# Substitutions in a nanobody against a cassava protein

How does a binder grip nonpolar side chains while accommodating the positive charges around them? This site mixes valines, leucines and a tyrosine with lysines and arginines, spread over helices and loops. It belongs to a bifunctional inhibitor/plant lipid transfer protein/seed storage helical domain-containing protein from cassava (Manihot esculenta). Every structure and binding outcome here comes from computation rather than experiment.

Target: MTGKKNSLWGFGLVVFIVMMSSASKTVHGFSCGEAVAALQPCLPFLKGNSRYLNVLCCVDIRAVSDKAATTEDRRNLCQCFKKAGTAAGVKPEKARQIPKKCLMKVPVPLDPTVDCTK

Starting nanobody: QVQLVESGGGSVQAGGSLRLSCAASGQTFSIKALGWFRQAPGKEREGVAALYPRLGITYYADSVKGRFTVSLDNAKNTVYLQMNSLKPEDTALYYCAANPRFTVLDSDDDEYAYWGQGTQVTVSA

The predicted pose of the binder on its target:
Amino acid sequence: MTGKKNSLWGFGLVVFIVMMSSASKTVHGFSCGEAVAALQPCLPFLKGNSRYLNVLCCVDIRAVSDKAATTEDRRNLCQCFKKAGTAAGVKPEKARQIPKKCLMKVPVPLDPTVDCTK
Amino acid sequence: QVQLVESGGGSVQAGGSLRLSCAASGQTFSIKALGWFRQAPGKEREGVAALYPRLGITYYADSVKGRFTVSLDNAKNTVYLQMNSLKPEDTALYYCAANPRFTVLDSDDDEYAYWGQGTQVTVSA
Repeated sequence: MTGKKNSLWGFGLVVFIVMMSSASKTVHGFSCGEAVAALQPCLPFLKGNSRYLNVLCCVDIRAVSDKAATTEDRRNLCQCFKKAGTAAGVKPEKARQIPKKCLMKVPVPLDPTVDCTK
Repeated sequence: QVQLVESGGGSVQAGGSLRLSCAASGQTFSIKALGWFRQAPGKEREGVAALYPRLGITYYADSVKGRFTVSLDNAKNTVYLQMNSLKPEDTALYYCAANPRFTVLDSDDDEYAYWGQGTQVTVSA
């Protein structure tokens, strides 16, 4: 238990916690954490802190949606967004505006109040 | 201050092509977003295409993807909308829009957006 092993131990602990959270919710080669991080440009609008939507939000939603190819992937991602959105304070009425503003269908809704079994 | 002037509208039969132009003047160095909107009678204004040159991003409404192409000529400060394989449902008043921010161009409440007066496109069956 030396200083060199302490940094490796600390790094391993953080990775272990993230892996435990992601292992039960992995979606075809990307994790819930990766999907949530990709949508960071959306957060100011979704939380109501900005009335204007960053264009990178639309780009990132399309990229994440393209990776959720199966119904199982979309359900897992829906649960991921529901938990993260609730924790981040995502406003449902803002989330529901995204498809029209981004000119796209959004197969995995960002609204944290949805029923992910549908 | 930025001014936008559209041109190139007109009447065409289905299957035809038109190229719309949007000439920008004034403080154009500040523009970060450029786009085209359209409004058919009795319908809400809808986005058609957007261009963010500094980000290398373009995107299109699904209804026009593969048929319409947006482009920018920096030397002329002019945005083009090439419209191919036109359909009667493309009939609308077409507007150019610009924004000094990297925000999604939206139709109504954006106090920073500049709008042109519109150019009519009519597509007959």

Numbering is sequential along each chain and follows no antibody scheme. Each variant is made from the working design, the best so far, and compared with it.

1. Q: Binder Tyr112, in the CDR3 loop, rests against target Tyr52. Is the tyrosine 112 to leucine variant worse at binding than the working design? A: Yes, it is predicted to be worse. No reliable binding arrangement emerges, suggesting that leucine cannot replace the contact between the rings.

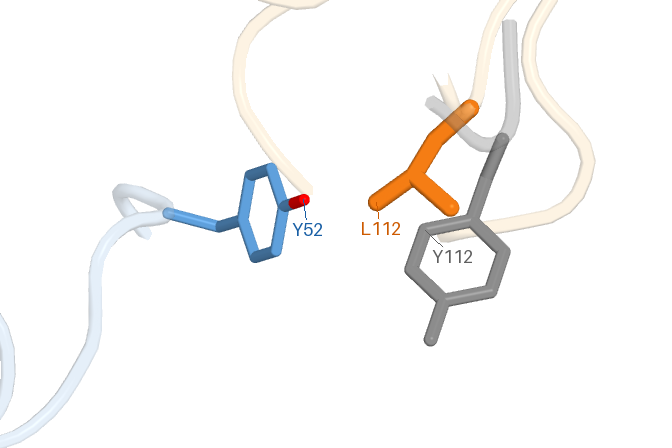
Tyrosine 112 to leucine beside target Tyr52, with the old side chain gray, the new one orange and the target blue. These views use one predicted model apiece and draw its polar contacts as dashes; the text follows the consensus of the predictions, so the two can differ.

2. Q: Is there any binding penalty from tyrosine 112 to valine, at the same contact with target Tyr52? A: Yes, a large predicted penalty. The binder's placement is uncertain, and valine may be too short to reach the target ring.

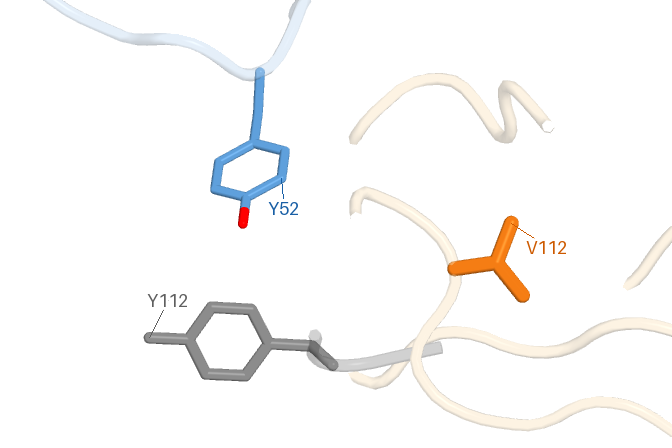
Tyrosine 112 to valine near target Tyr52, overlaid on the earlier pose.

3. Q: The binder's own Tyr52, in CDR2, lies against target Val55. Does tyrosine 52 to tryptophan undermine the working design? A: Yes, it severely undermines predicted binding. The complex cannot be modelled reliably, perhaps because the double ring is too bulky beside this helix.

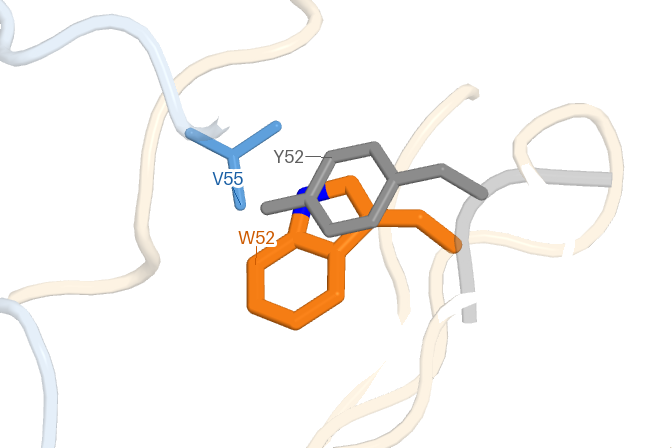
Binder tyrosine 52 to tryptophan, with target Val55.

4. Q: True or false: tyrosine 112 to isoleucine, replacing the ring that meets target Tyr52, weakens binding. A: True, predicted binding is far weaker. Again no dependable pose appears, so hydrophobicity alone seems insufficient here.

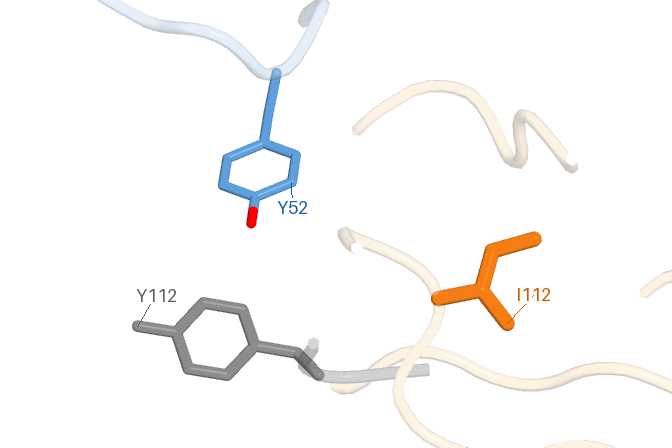
Tyrosine 112 to isoleucine near target Tyr52, overlaid on the earlier pose.

5. Q: Binder Ile57, in CDR2, touches target Val59. Would isoleucine 57 to valine hurt how the binder sticks? A: No, it is predicted to help, and it is carried forward. Valine makes no lasting target contact, but binder Leu55 now meets target Val55 and Leu56, and binder Asp62 forms a salt bridge with target Lys105. The shorter side chain may let its neighbours settle closer.

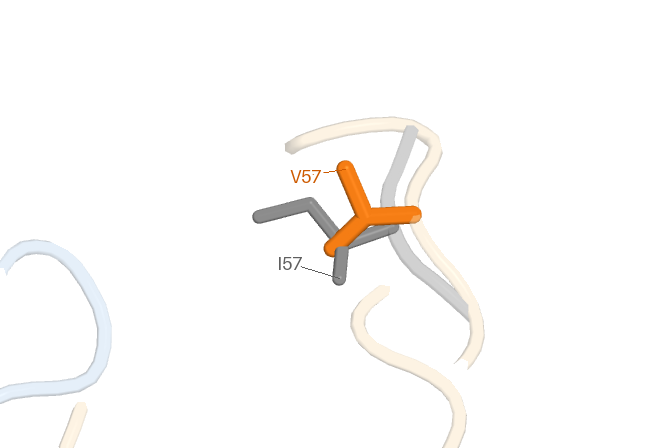
Isoleucine 57 to valine, with the old binder overlaid on the new pose and no target residue near enough to draw.

6. Q: Binder Val104, in CDR3, nestles among target Leu53, Val55 and Lys101, sharing a backbone hydrogen bond with that leucine. Is the valine 104 to isoleucine variant worse at binding? A: Yes, far worse in the prediction. No trustworthy pose remains, suggesting a space too snug for an extra carbon.

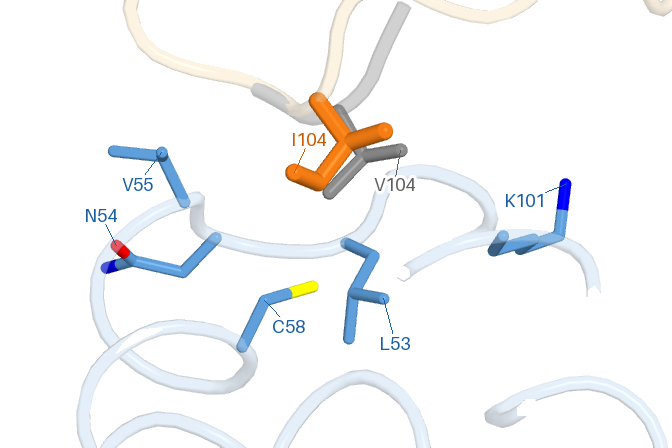
Valine 104 to isoleucine among target Leu53, Asn54, Val55, Cys58 and Lys101.

7. Q: Binder Phe102, in CDR3, hydrogen-bonds to target Val55, backbone to backbone. Any penalty from phenylalanine 102 to threonine? A: Yes, a large one is predicted. The bond survives, and binder Tyr59 and Ala61 gain contacts with target Cys102 and Leu103, respectively. However, binder Leu55 leaves target Val55, and binder Asp62 and Asp108 lose their salt bridges to target Lys105 and Lys101. A small, polar side chain may seat the loop differently.

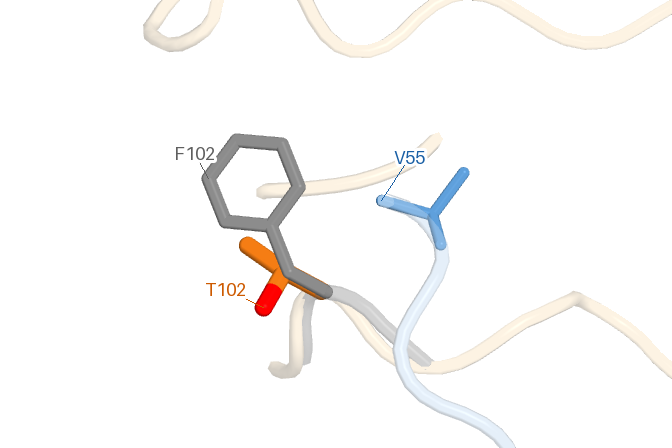
Phenylalanine 102 to threonine, with target Val55.

8. Q: Does binder tyrosine 52 to histidine, at the contact with target Val55, undermine the working design? A: Yes, predicted binding suffers greatly. The binder has no well-defined placement. With both a larger and a smaller ring faring badly, tyrosine's size seems to suit this spot.

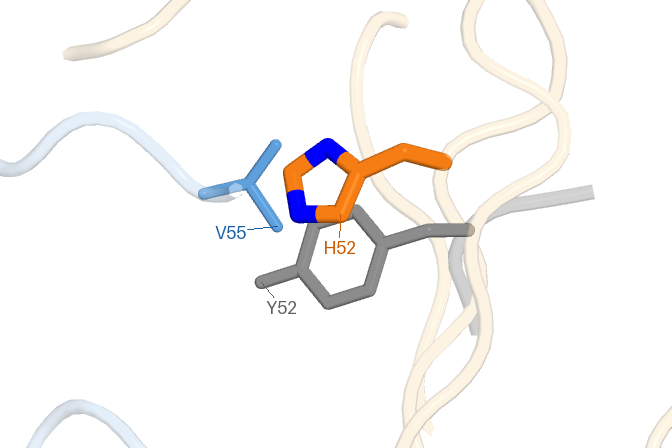
Binder tyrosine 52 to histidine, with target Val55.

9. Q: Binder Leu105, in CDR3, only grazes target Lys101. True or false: leucine 105 to tyrosine weakens binding. A: True, it is predicted to become far weaker. No reliable pose is found, and so faint an original contact does not explain why.

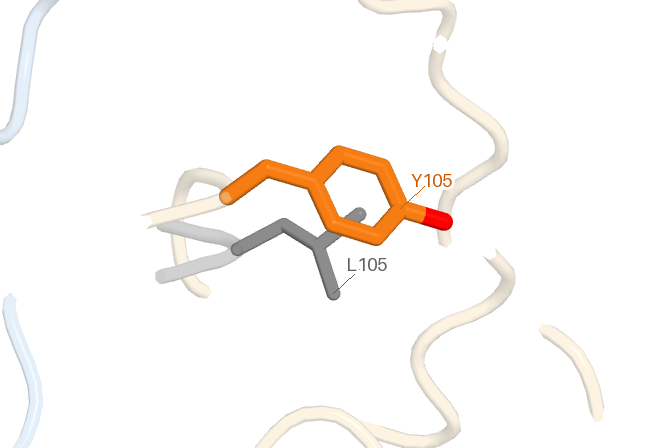
Leucine 105 to tyrosine, with no target residue near enough to draw.

10. Q: Would valine 104 to tyrosine hurt, where valine sits against target Leu53, Val55 and Lys101? A: Yes, it is predicted to hurt badly. The arrangement of the complex becomes uncertain, and as with isoleucine, crowding is the likely cause.

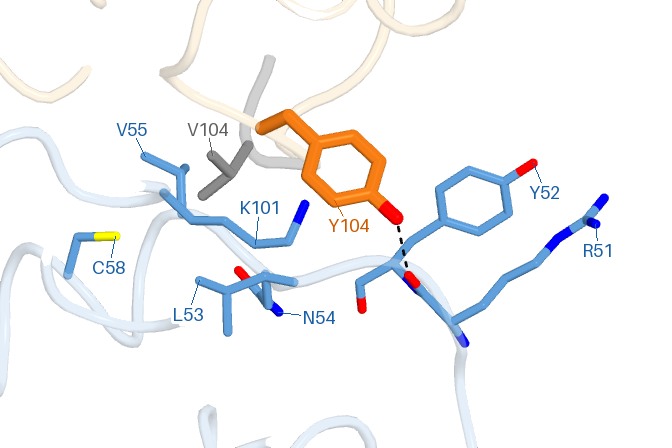
Valine 104 to tyrosine, with target Arg51 through Val55, Cys58 and Lys101.

11. Q: Binder Asp109, in CDR3, hydrogen-bonds through its backbone to target Arg51. Is the aspartate 109 to asparagine variant worse at binding? A: No, it is predicted to be better and becomes the working design. The bond persists and binder Tyr59 gains contact with target Cys58, while binder Glu44 and Asp62 lose salt bridges to target Lys100 and Lys105. A backbone bond needs no side-chain charge, which may explain why asparagine is tolerated, but the contacts do not clearly explain the gain.

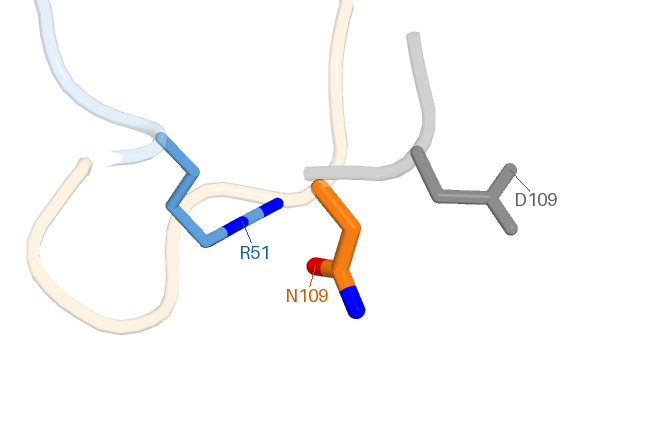
Aspartate 109 to asparagine, with target Arg51.

12. Q: Any penalty from phenylalanine 102 to methionine, where the backbone bonds to target Val55? A: None; it brings a predicted bonus and is kept. Methionine retains the bond and also presses against that valine, probably because its flexible chain adapts better than a rigid ring. Binder Asp62 regains its bridge to target Lys105, and binder Glu111 forms one with target Arg51.

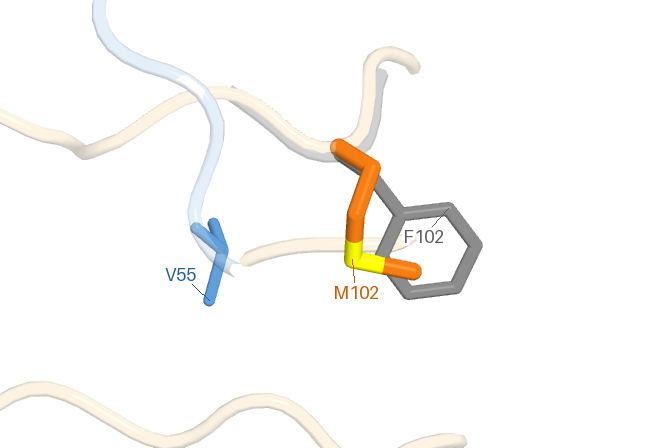
Phenylalanine 102 to methionine, with target Val55.

13. Q: Binder Asp106, in CDR3, forms a salt bridge with target Lys101. Does aspartate 106 to leucine undermine the working design? A: Yes, it undermines predicted binding. Leucine meets target Leu103 instead, and the binder shifts. Binder Tyr59 gains contacts with target Val55 and Val59 and a hydrogen bond to the backbone of target Cys102. Meanwhile binder Leu55 leaves target Val55 and Leu56, and binder Thr58 loses its backbone bond to target Arg62. The charge pair probably helps hold the binder in position.

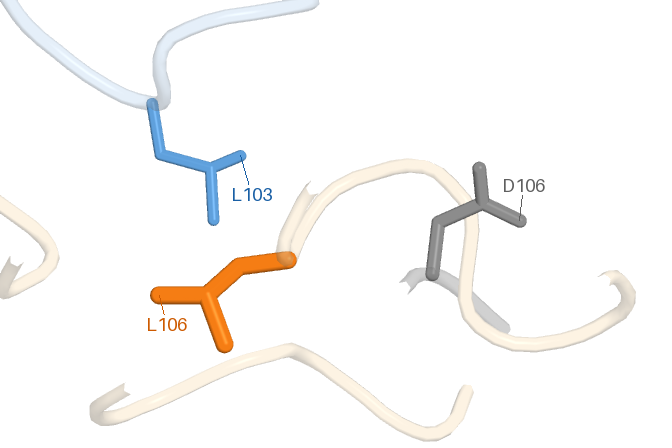
Aspartate 106 to leucine near target Leu103, with the old binder overlaid on the new pose.

14. Q: Binder Asp110, in CDR3, leans on target Tyr52. True or false: aspartate 110 to isoleucine weakens binding. A: True, predicted binding is weaker. Isoleucine finds no stable contact, and the bridge from binder Asp62 to target Lys105 disappears. Binder Asn109 now touches target Tyr52 and bonds to the backbone of target Arg51, apparently without making up the loss.

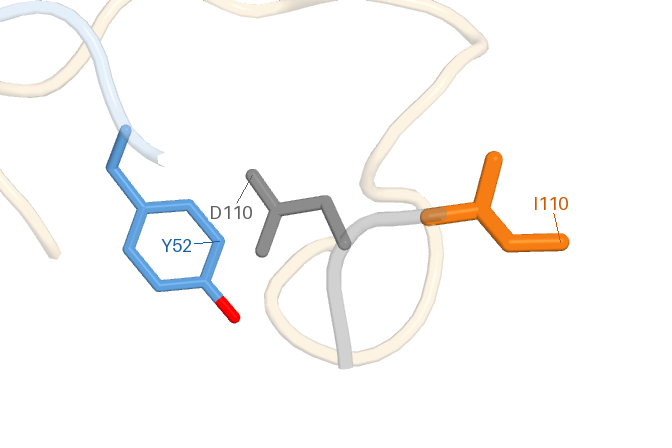
Aspartate 110 to isoleucine, with target Tyr52.

15. Q: Binder Met102 both touches and hydrogen-bonds to target Val55. Would methionine 102 to leucine hurt? A: No, it is expected to have no real effect, and methionine stays. Leucine keeps the nonpolar contact but loses the backbone bond. Since threonine keeps that bond and fares far worse, side-chain character seems to matter more.

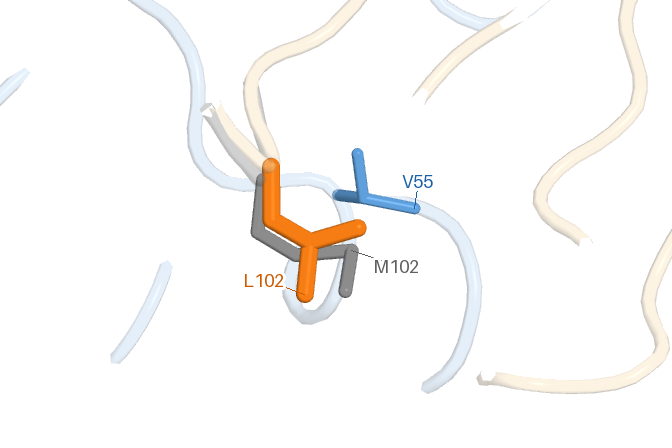
Methionine 102 to leucine, with target Val55.

16. Q: Binder Tyr112 still rests on target Tyr52. Is the tyrosine 112 to phenylalanine variant worse at binding? A: No, the two are predicted to be comparable, and tyrosine stays. Phenylalanine preserves the contact, although binder Asp62 loses its bridge to target Lys105. Set beside leucine, valine and isoleucine, this suggests that the ring matters and the hydroxyl is dispensable.

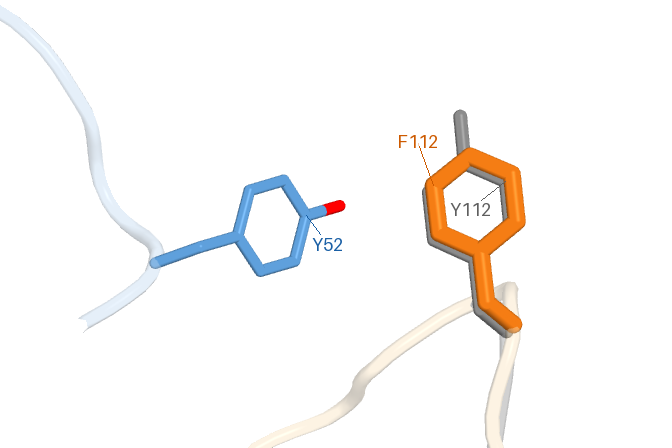
Tyrosine 112 to phenylalanine, with target Tyr52.

17. Q: Any penalty from leucine 105 to aspartate, where leucine just brushes target Lys101? A: Yes, a large predicted penalty. Despite offering the lysine an opposite charge, the variant yields no dependable pose. Because tyrosine also fares badly, leucine may support the loop's own shape, though the target contacts cannot establish this.

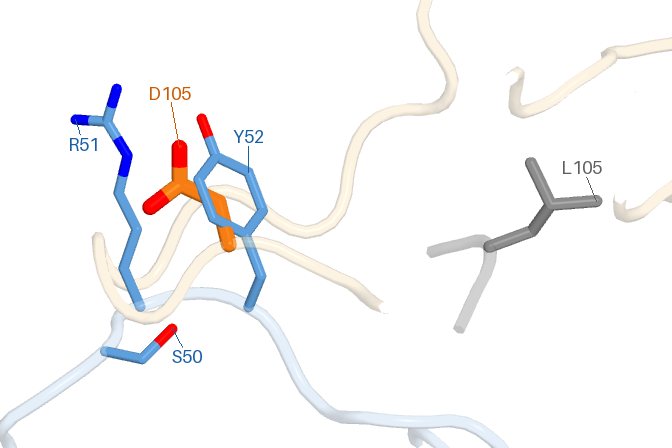
Leucine 105 to aspartate, overlaid on the earlier pose, with target Ser50, Arg51 and Tyr52.

The best design combines isoleucine 57 to valine, aspartate 109 to asparagine and phenylalanine 102 to methionine. It is predicted to bind far better than the starting nanobody, and its interface is modelled with confidence.

Final design: QVQLVESGGGSVQAGGSLRLSCAASGQTFSIKALGWFRQAPGKEREGVAALYPRLGVTYYADSVKGRFTVSLDNAKNTVYLQMNSLKPEDTALYYCAANPRMTVLDSDNDEYAYWGQGTQVTVSA

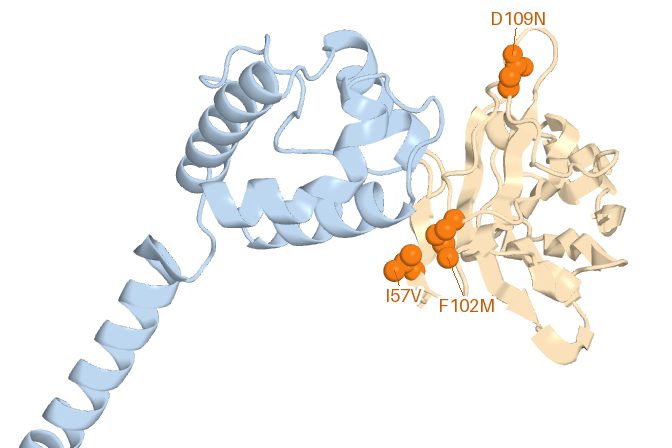
The whole final complex, with the target pale blue, the binder pale orange and the substituted side chains as orange spheres.

The predictions favor a binder that surrounds target Tyr52 with its Arg101, Thr103, Asp110 and an aromatic ring at 112. They favor covering target Val55 with binder Tyr52, Leu55, a compact Val104 and methionine or leucine at 102. Nearby, binder Tyr59 lies against target Cys58, Arg62, Leu103 and Met104, and binder Tyr60 bonds backbone to backbone with target Leu103.

Acidic residues answer the target's charges: binder Asp106 and Asp108 pair with target Lys101, and binder Glu111 with target Arg51, while the bridge from binder Asp62 to target Lys105 appears optional. The predictions also favor a short valine at binder position 57, a neutral asparagine at 109 and keeping leucine at 105. They argue against enlarging 104, resizing the ring at 52, removing the ring at 112, placing threonine at 102, or trading the aspartates at 106 and 110 for branched nonpolar side chains.